# Substitutions in a minibinder against antibiotic biosynthesis monooxygenase

The target was antibiotic biosynthesis monooxygenase from *Deinococcus psychrotolerans*.

Target sequence: MMSTSVFIRHVTQPGERETVHSIWERHMAPNITTNGDHEAYFYCFDDNNQDVIVVYQQYTNAESAASFLQTPAYLAYLQEVEPYLMGPAEVTAASPIWVKKTS

Starting binder: SSQKLERIQSIMEYLTTQLKQKDKLSSEEIKELIKIARQLKEELKKEKEKSGSFIFDEFAQIVEIQENIFEKALEKREEEEKKQ

Computed backbone of the complex, before any changes:
Amino acid sequence: MMSTSVFIRHVTQPGERETVHSIWERHMAPNITTNGDHEAYFYCFDDNNQDVIVVYQQYTNAESAASFLQTPAYLAYLQEVEPYLMGPAEVTAASPIWVKKTS
Amino acid sequence: SSQKLERIQSIMEYLTTQLKQKDKLSSEEIKELIKIARQLKEELKKEKEKSGSFIFDEFAQIVEIQENIFEKALEKREEEEKKQ
């Protein structure tokens, strides 16, 4: 079983980062909390750019990543946030080739 | 249109369903799925050009992930078929 990493970067319209965060919280946080295929999920505000959100996600496999990114919750999130973004999310799928063990 | 968006989402869901069972698919079935994914990416590009909506760029990135998984599965299946 090979984990899959997904990095996402959003650039929001000026002053709308908290708006995007609120929309994400409504659609995404509950579904992430219950999804057994998320090995890690970090939703972060960029400390040096007030209009940038960066997200690291780790899934049990690539199929689970593709499946989650097509859930109704994710699609609803994308549709609702679009007016508050400067452009499409930058999405990078990657293979973690070294992971610090934490347990 | 919203009907176009619904059809695109249905095709994406179909691809996801096939991904979950990719180990049971023949090389010919996987090749057809790759063709569908590539055709959908072209349709998404056209829809982005028509509407300007970022949603179509987002969908294209998801379909690219699906296609890459199918391409890896095809390589595996073709190797297995050589051993027959």

All structures and outcomes described here were computed, and none was measured.

## Thr9 and Ser16

The first step put threonine in place of the binder's Gln9 and serine in place of Thr16, both in helix 1. Gln9 had rested on target Leu75, while Thr16 had touched target Ser67 and hydrogen-bonded to Gln70.

With these substitutions, the predicted hold was essentially unchanged, so the starting binder remained the working design. Thr9 still met target Leu75, Ser16 only grazed its neighbours, and binder Phe54 picked up target Leu85. The hydrogen bond at position 16 appeared dispensable.

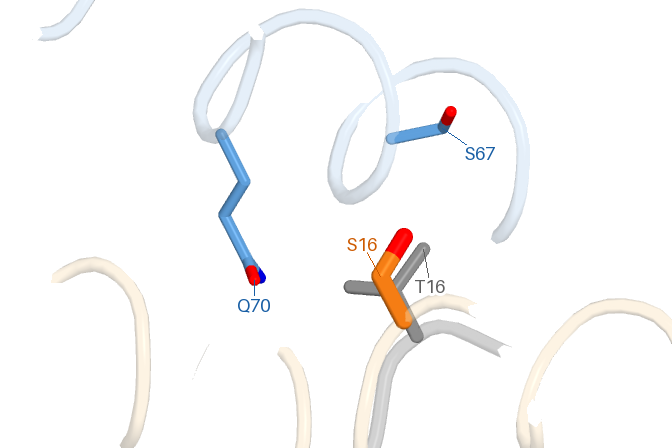
Serine (orange) in place of Thr16 (gray), with target Ser67 and Gln70 in blue. These views use one predicted model apiece and draw its polar contacts as dashes; the text follows the consensus of the predictions, so the two can differ.

## Phe12, Gln19, Gln53 and Arg54

Next came phenylalanine in place of Met12, glutamine in place of both Leu19 and Ser53, and arginine in place of Phe54. On the target, Met12 had touched Gln70, Ser53 had hydrogen-bonded to Glu82, and Phe54 had lain against Glu82 and the Met86–Pro88 loop.

This binder was predicted to underperform the working design badly. It could not be placed reliably, perhaps because charged arginine suited the largely nonpolar loop poorly.

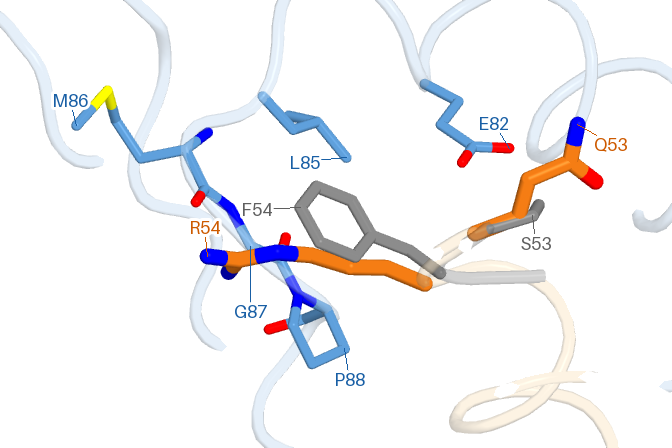
Arginine in place of Phe54 and glutamine in place of Ser53, overlaid on the earlier pose beside target Glu82 and Leu85–Pro88.

## Pro58

Proline went in place of Glu58 in binder helix 3. The glutamate had contacted target Leu78 and Pro88 and hydrogen-bonded to the Ala89 backbone.

Under this substitution, the modelled interface became much weaker, and no dependable complex emerged. Proline lacks a backbone amide hydrogen and probably distorted the helix, besides removing the glutamate's contacts.

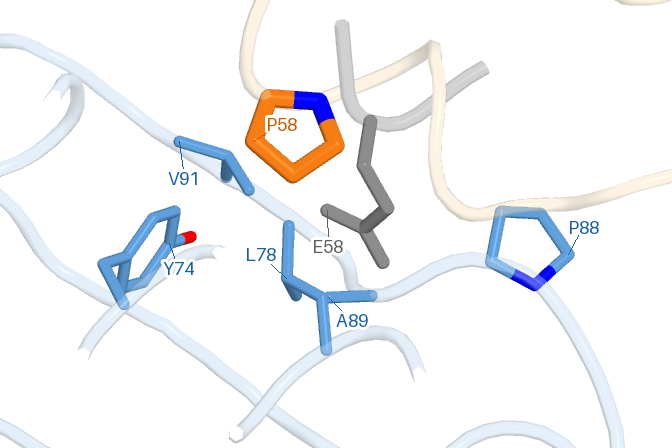
Proline in place of Glu58, near target Leu78, Pro88 and Ala89.

## Tyr5 and Phe57

The binder received tyrosine in place of Leu5, which had brushed target Gln79, and phenylalanine in place of Asp57, which had leaned on target Pro88.

Judged against the working design, the predicted hold was looser. The binder's placement was uncertain, so contacts could not explain the loss.

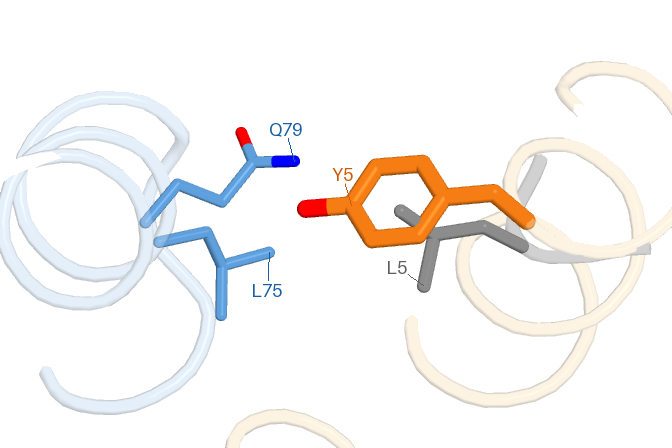
Tyrosine in place of Leu5, near target Leu75 and Gln79.

## Asp13, Ile19, Ile54 and Leu58

This step combined aspartate in place of Glu13, isoleucine in place of both Leu19 and Phe54, and leucine in place of Glu58. The first two had scarcely reached the target; the others had sat against its loop around Pro88.

Predicted engagement waned sharply, leaving no trustworthy pose. Hydrophobicity alone may have been insufficient at binder positions 54 and 58.

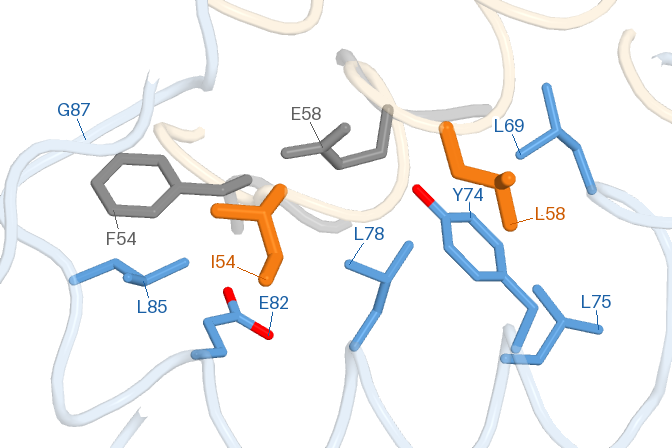
Isoleucine in place of Phe54 and leucine in place of Glu58, with target Leu78, Glu82 and Leu85.

## Ile16 and Glu57

Isoleucine went in place of Thr16, a neighbour of target Ser67 and Gln70, and glutamate in place of Asp57, which had touched target Pro88.

With this pair, the computed hold stayed about level, and neither was kept. On the target, Ile16 met Ala66 and Ser67, Glu57 retained Pro88, and the binder's Leu19 settled against Glu63. New packing may have offset the lost hydrogen bond.

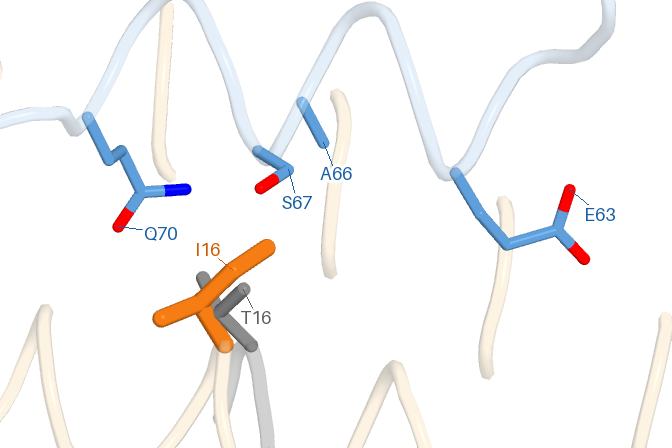
Isoleucine in place of Thr16, with target Glu63, Ala66, Ser67 and Gln70.

## Gln13, Leu22, Phe55 and Arg66

The binder took glutamine in place of Glu13, leucine in place of Lys22, phenylalanine in place of Ile55 and arginine in place of Gln66. Lys22 had formed a salt bridge with target Glu63, and Ile55 had contacted target Leu78 and Gln79; the others had been marginal.

The variant fell far short of the working design in the prediction and had no well-defined position. Losing the charge pair or crowding position 55 could have contributed.

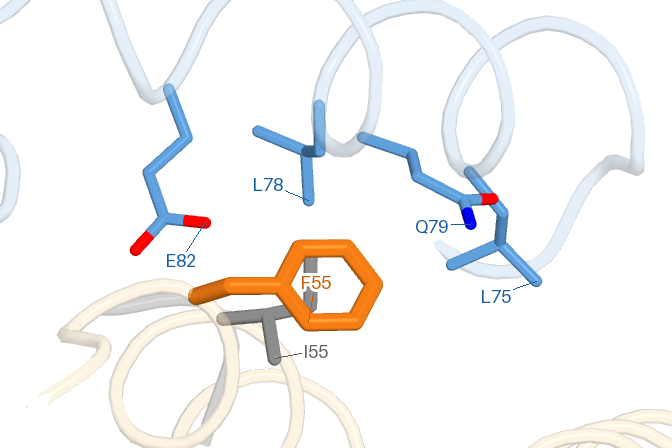
Phenylalanine in place of Ile55, with target Leu75, Leu78, Gln79 and Glu82.

## Val16 and Tyr48

Valine went in place of Thr16, beside target Ser67 and Gln70, and tyrosine in place of Lys48, a helix 2 residue with no lasting target contact.

Under these substitutions, the predicted interface became stronger, and this became the working design. Val16 fitted against target Ala66, Ser67 and Gln70, Tyr48 reached target Pro88, and Phe54 added target Leu85. Aromatic rings pack well against proline, and valine offers threonine's shape without its polarity, so either could have helped.

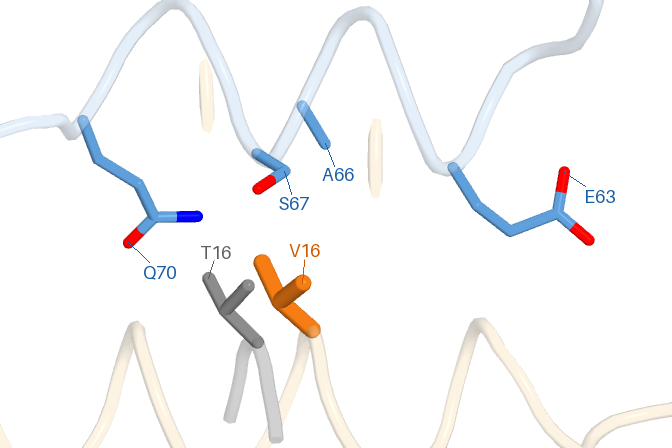
Valine in place of Thr16, with target Glu63, Ala66, Ser67 and Gln70.

## Tyr19, His53, Tyr55 and Met61

This step put tyrosine in place of both Leu19 and Ile55, histidine in place of Ser53 and methionine in place of Gln61. Leu19 and Ser53 had made glancing contacts, Ile55 had touched target Gln79, and Gln61 had hydrogen-bonded to the target backbone at Ala89 and Val91.

Compared with the working design, the modelled hold was looser. Tyr19 met target Glu63, Tyr55 reached target Glu82, and His53 hydrogen-bonded to that glutamate. Met61 touched target Val91 without the backbone hydrogen bonds, whose loss may have outweighed those gains.

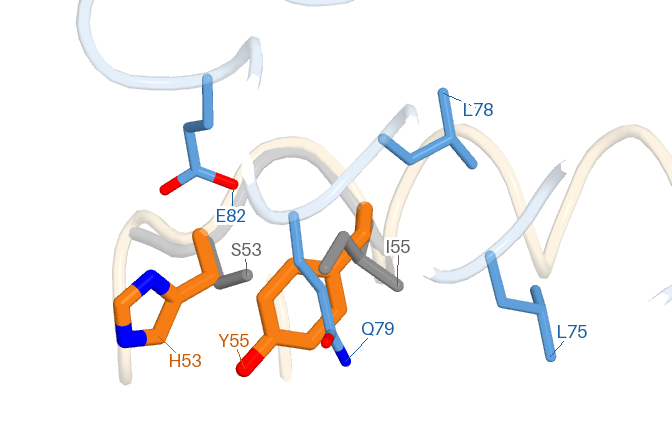
Tyrosine in place of Ile55 and histidine in place of Ser53, near target Gln79 and Glu82.

## Tyr12, Gln52, His54 and Arg58

Next were tyrosine in place of Met12, glutamine in place of Gly52, histidine in place of Phe54 and arginine in place of Glu58. Respectively, these had touched target Gln70, skimmed Glu82, covered Glu82 and the Leu85–Pro88 loop, and met Leu78 and Ala89.

Computed engagement fell steeply, with no credible arrangement of the complex. More polar side chains may have fitted poorly against the target's leucines.

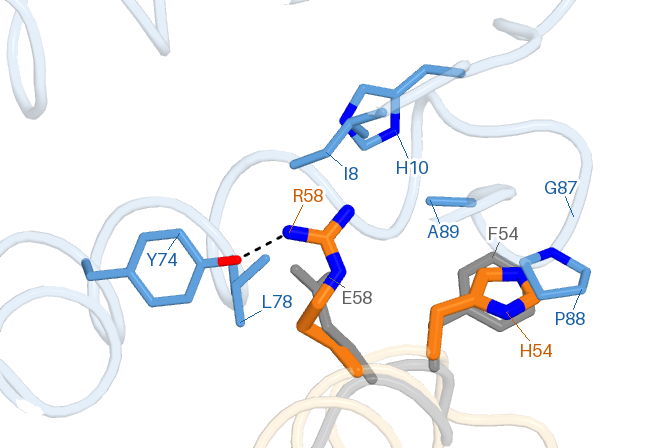
Histidine in place of Phe54 and arginine in place of Glu58, with target Tyr74, Leu78 and Pro88.

## Ile13, Ile19, His54 and Asp58

Isoleucine went in place of both Glu13 and Leu19, at the interface's fringe, with histidine in place of Phe54 and aspartate in place of Glu58, which had both contacted the target loop.

With these substitutions, the predicted hold loosened greatly. The pose was unresolved, although aspartate plausibly brought its charge too near target Leu78.

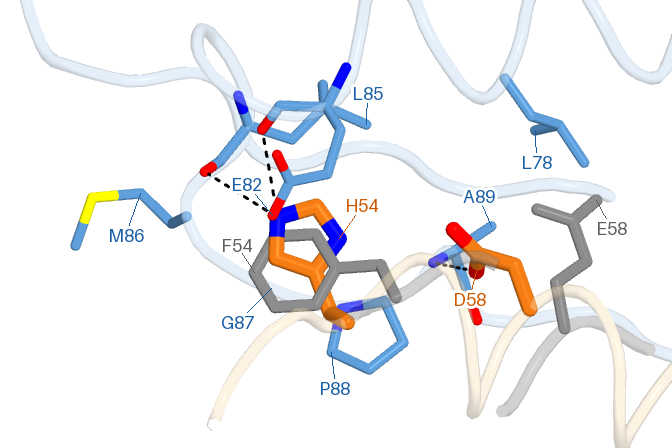
Histidine in place of Phe54 and aspartate in place of Glu58, with target Leu78 and Leu85–Ala89.

## Phe12, Ala16, Arg20 and His54

This variant carried phenylalanine in place of Met12, alanine in place of Val16, arginine in place of Lys20 and histidine in place of Phe54. Met12 and Val16 had shared target Gln70, Lys20 had grazed target Glu63 and Ser67, and Phe54 had covered the target loop.

It was predicted to trail the working design by a wide margin and could not be positioned with confidence. Binder Glu58 was intact this time, which strengthened the suspicion against His54 without isolating it.

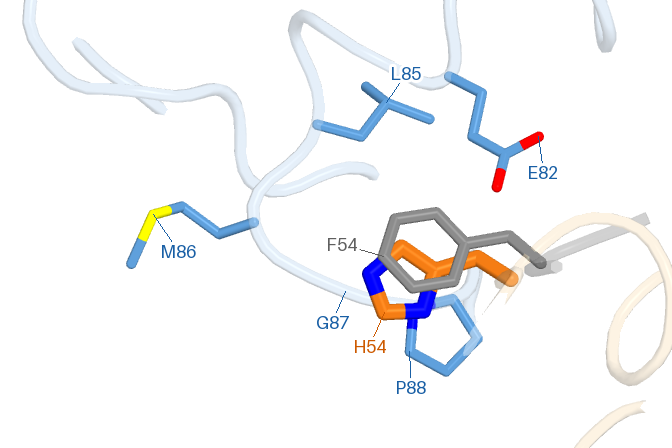
Histidine in place of Phe54, with target Glu82 and Leu85–Pro88.

## Arg53

Arginine went in place of Ser53, in the binder loop before helix 3, where serine had only just reached target Glu82.

Under this single substitution, the modelled interface grew stronger, and Arg53 joined the working design. It formed a salt bridge with target Glu82, while binder Ile62 gained contact with target Tyr74. Arginine's reach and positive charge probably accounted for the gain.

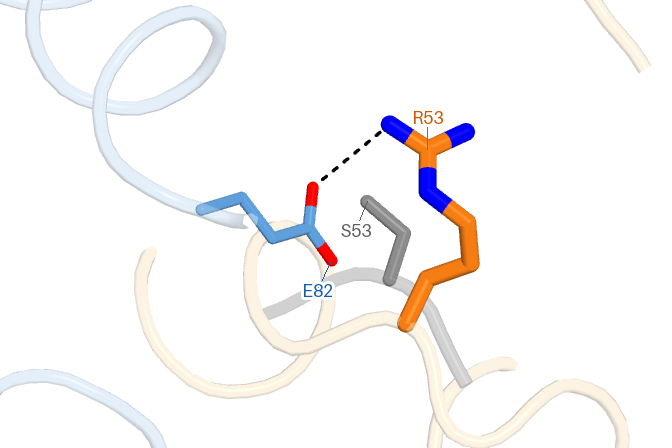
Arginine in place of Ser53, beside target Glu82.

## Asn9, Lys21, Ser53 and Lys54

This step put asparagine in place of Gln9, lysine in place of both Gln21 and Phe54, and serine in place of Arg53. The glutamines had made little or no contact; Arg53 had paired with target Glu82, and Phe54 had spanned the adjoining loop.

Against the working design, the predicted hold was far looser. Ser53 hydrogen-bonded to target Glu82, and Lys54 kept most of the ring's neighbours but missed target Met86. Binder Glu58 traded its contact with target Pro88 and bond to Ala89 for a bond to Tyr74. Losing both the ring and the salt bridge was the likely cost.

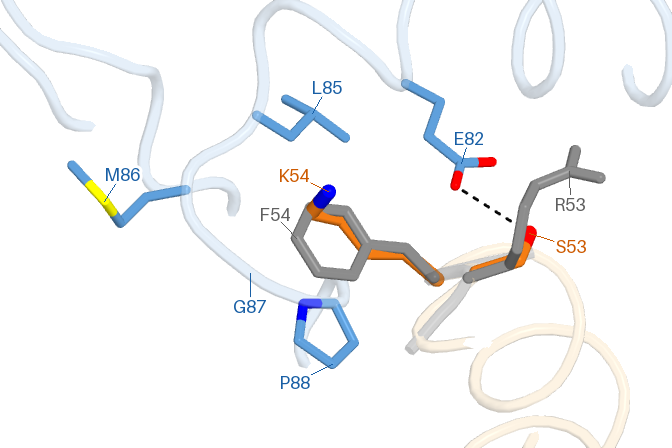
Lysine in place of Phe54 and serine in place of Arg53, with target Glu82 and Leu85–Pro88.

## Gly57

Glycine went in place of Asp57, which had rested against target Pro88.

Predicted engagement waned. Gly57 made no persistent contact, and binder Ile62 lost touch with target Gln70. Removing the side chain probably cost both packing and helix stability.

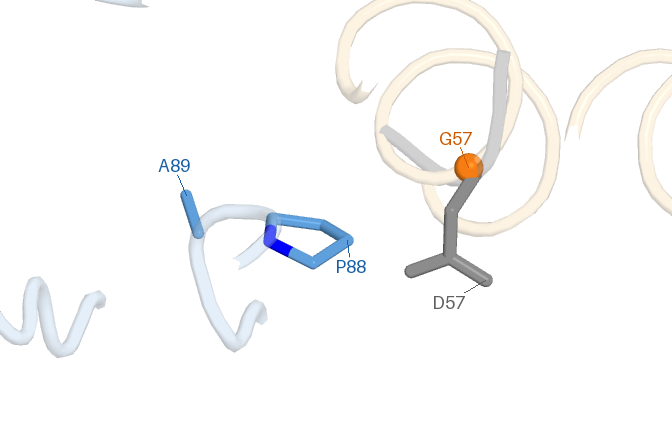
Glycine in place of Asp57, near target Pro88 and Ala89.

## Ile19, Arg22, Thr58 and Tyr66

The binder received isoleucine in place of Leu19, arginine in place of Lys22, threonine in place of Glu58 and tyrosine in place of Gln66. The first two had engaged target Glu63, Glu58 had met target Leu78, Pro88 and Ala89, and Gln66 had brushed target Ala66 and Gln70.

With these substitutions, the predicted hold tightened, and all were carried forward. Ile19 and Arg22 stayed on target Glu63, preserving the salt bridge. Thr58 kept target Leu78 and the Ala89 backbone bond, suggesting that position needed no charge. Tyr66 lay against target Ala66 and hydrogen-bonded to its backbone, a plausible but unproven source of the gain.

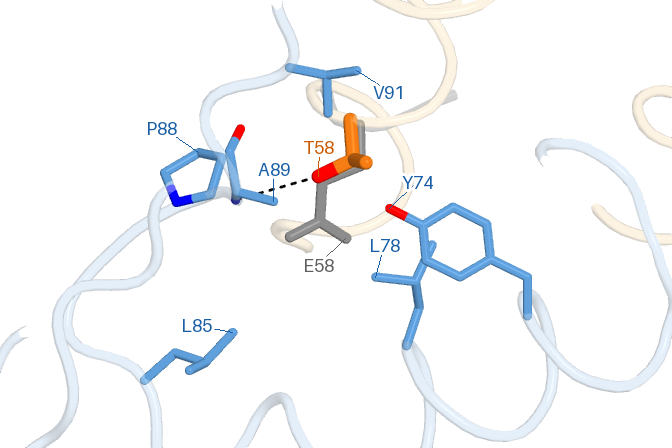
Threonine in place of Glu58, with target Leu78, Pro88 and Ala89.

## Gln2, Asn9, Glu46 and Phe65

Next came glutamine in place of Ser2, asparagine in place of Gln9, glutamate in place of Lys46 and phenylalanine in place of Ile65. Gln9 had hydrogen-bonded to the backbone of target Gln70, and Ile65 had touched target Ala93; the others had lacked stable contacts.

This binder was predicted to outbind the working design and replaced it. Phe65 spread across target Thr4, Ala65, Ala66, Leu69 and Ala93, Asn9 hydrogen-bonded to target Gln70, and Gln2 and Glu46 touched little or nothing. The ring probably filled a mostly nonpolar patch better, though it was never tested alone.

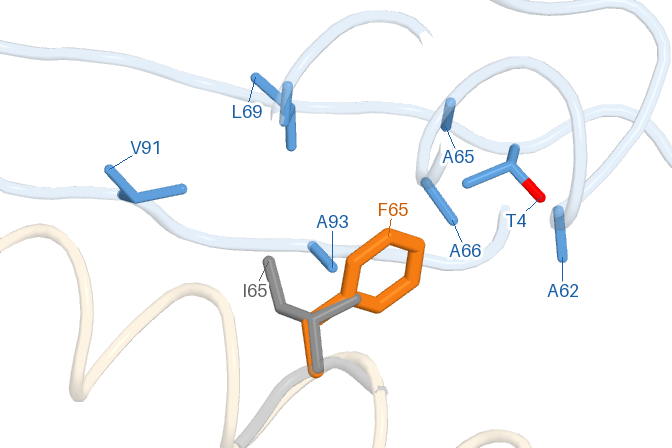
Phenylalanine in place of Ile65, with target Thr4, Ala65, Ala66, Leu69 and Ala93.

## Asn13, Trp55, Glu57 and Lys61

This step put asparagine in place of Glu13, tryptophan in place of Ile55, glutamate in place of Asp57 and lysine in place of Gln61. Their respective target partners had been Gln70, Leu78, Pro88 and the backbone of Ala89 and Val91.

Under these substitutions, the computed interface became weaker, and the working design stood. Trp55 left target Leu78, making a backbone hydrogen bond with Glu82, while Glu57 kept target Pro88. Asn13 and Lys61 made only faint contact, so the missing bonds from position 61 were again a suspect.

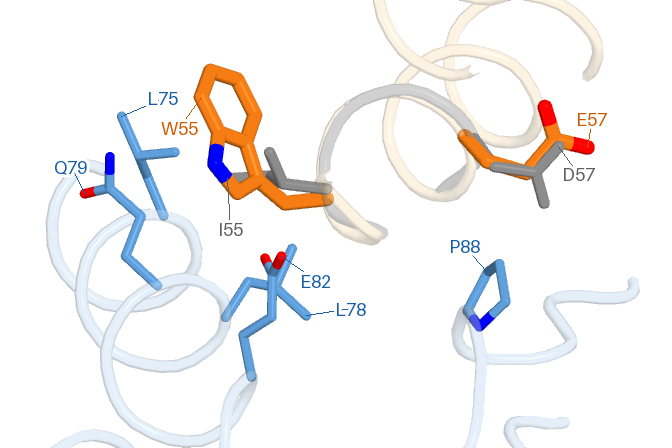
Tryptophan in place of Ile55 and glutamate in place of Asp57, with target Leu78, Glu82 and Pro88.

## The resulting design and the target's preferences

The best design came from the step that introduced Gln2, Asn9, Glu46 and Phe65, and it retained Val16, Ile19, Arg22, Tyr48, Arg53, Thr58 and Tyr66. It was predicted to bind far better than the start, with a confidently modelled interface.

Final binder: SQQKLERINSIMEYLVTQIKQRDKLSSEEIKELIKIARQLKEELKEEYEKSGRFIFDTFAQIVEFYENIFEKALEKREEEEKKQ

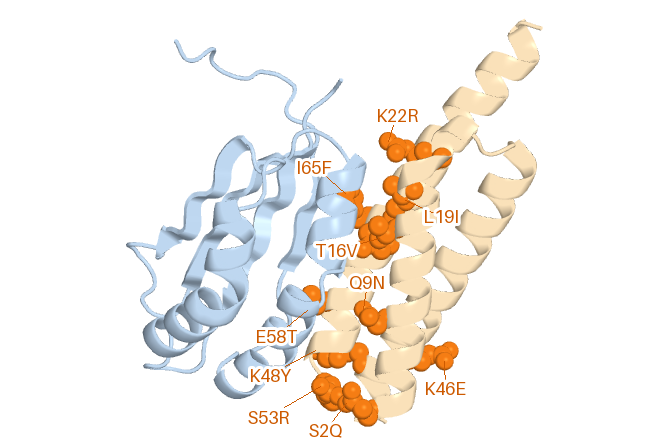
The final complex, with the target pale blue, the binder pale orange and the substituted side chains as orange spheres.

The predictions favored an interface carried largely by binder helix 3. Phenylalanine at 54 covered the target's Leu85–Pro88 loop, Ile55 and Phe59 met target Leu78, and aromatic residues at 65 and 66 lay around target Ala66. Polar side chains, threonine at 58 and glutamine at 61, bonded to exposed target backbone, while Asp57 and helix 2's Tyr48 contacted target Pro88.

Around that core, the predictions favored a compact hydrophobic residue at binder position 16, an amide at 9 for target Gln70, and positive charges at 22 and 53 for target Glu63 and Glu82. Arg53 was the only gain isolated by a single substitution, although its salt bridge was not among the final model's contacts.

The clearest things to avoid were proline at 58 and glycine at 57, each predicted to weaken binding alone. The predictions also disfavored every variant that replaced Phe54 or Gln61 or put an aromatic ring at 55, though other substitutions always accompanied those.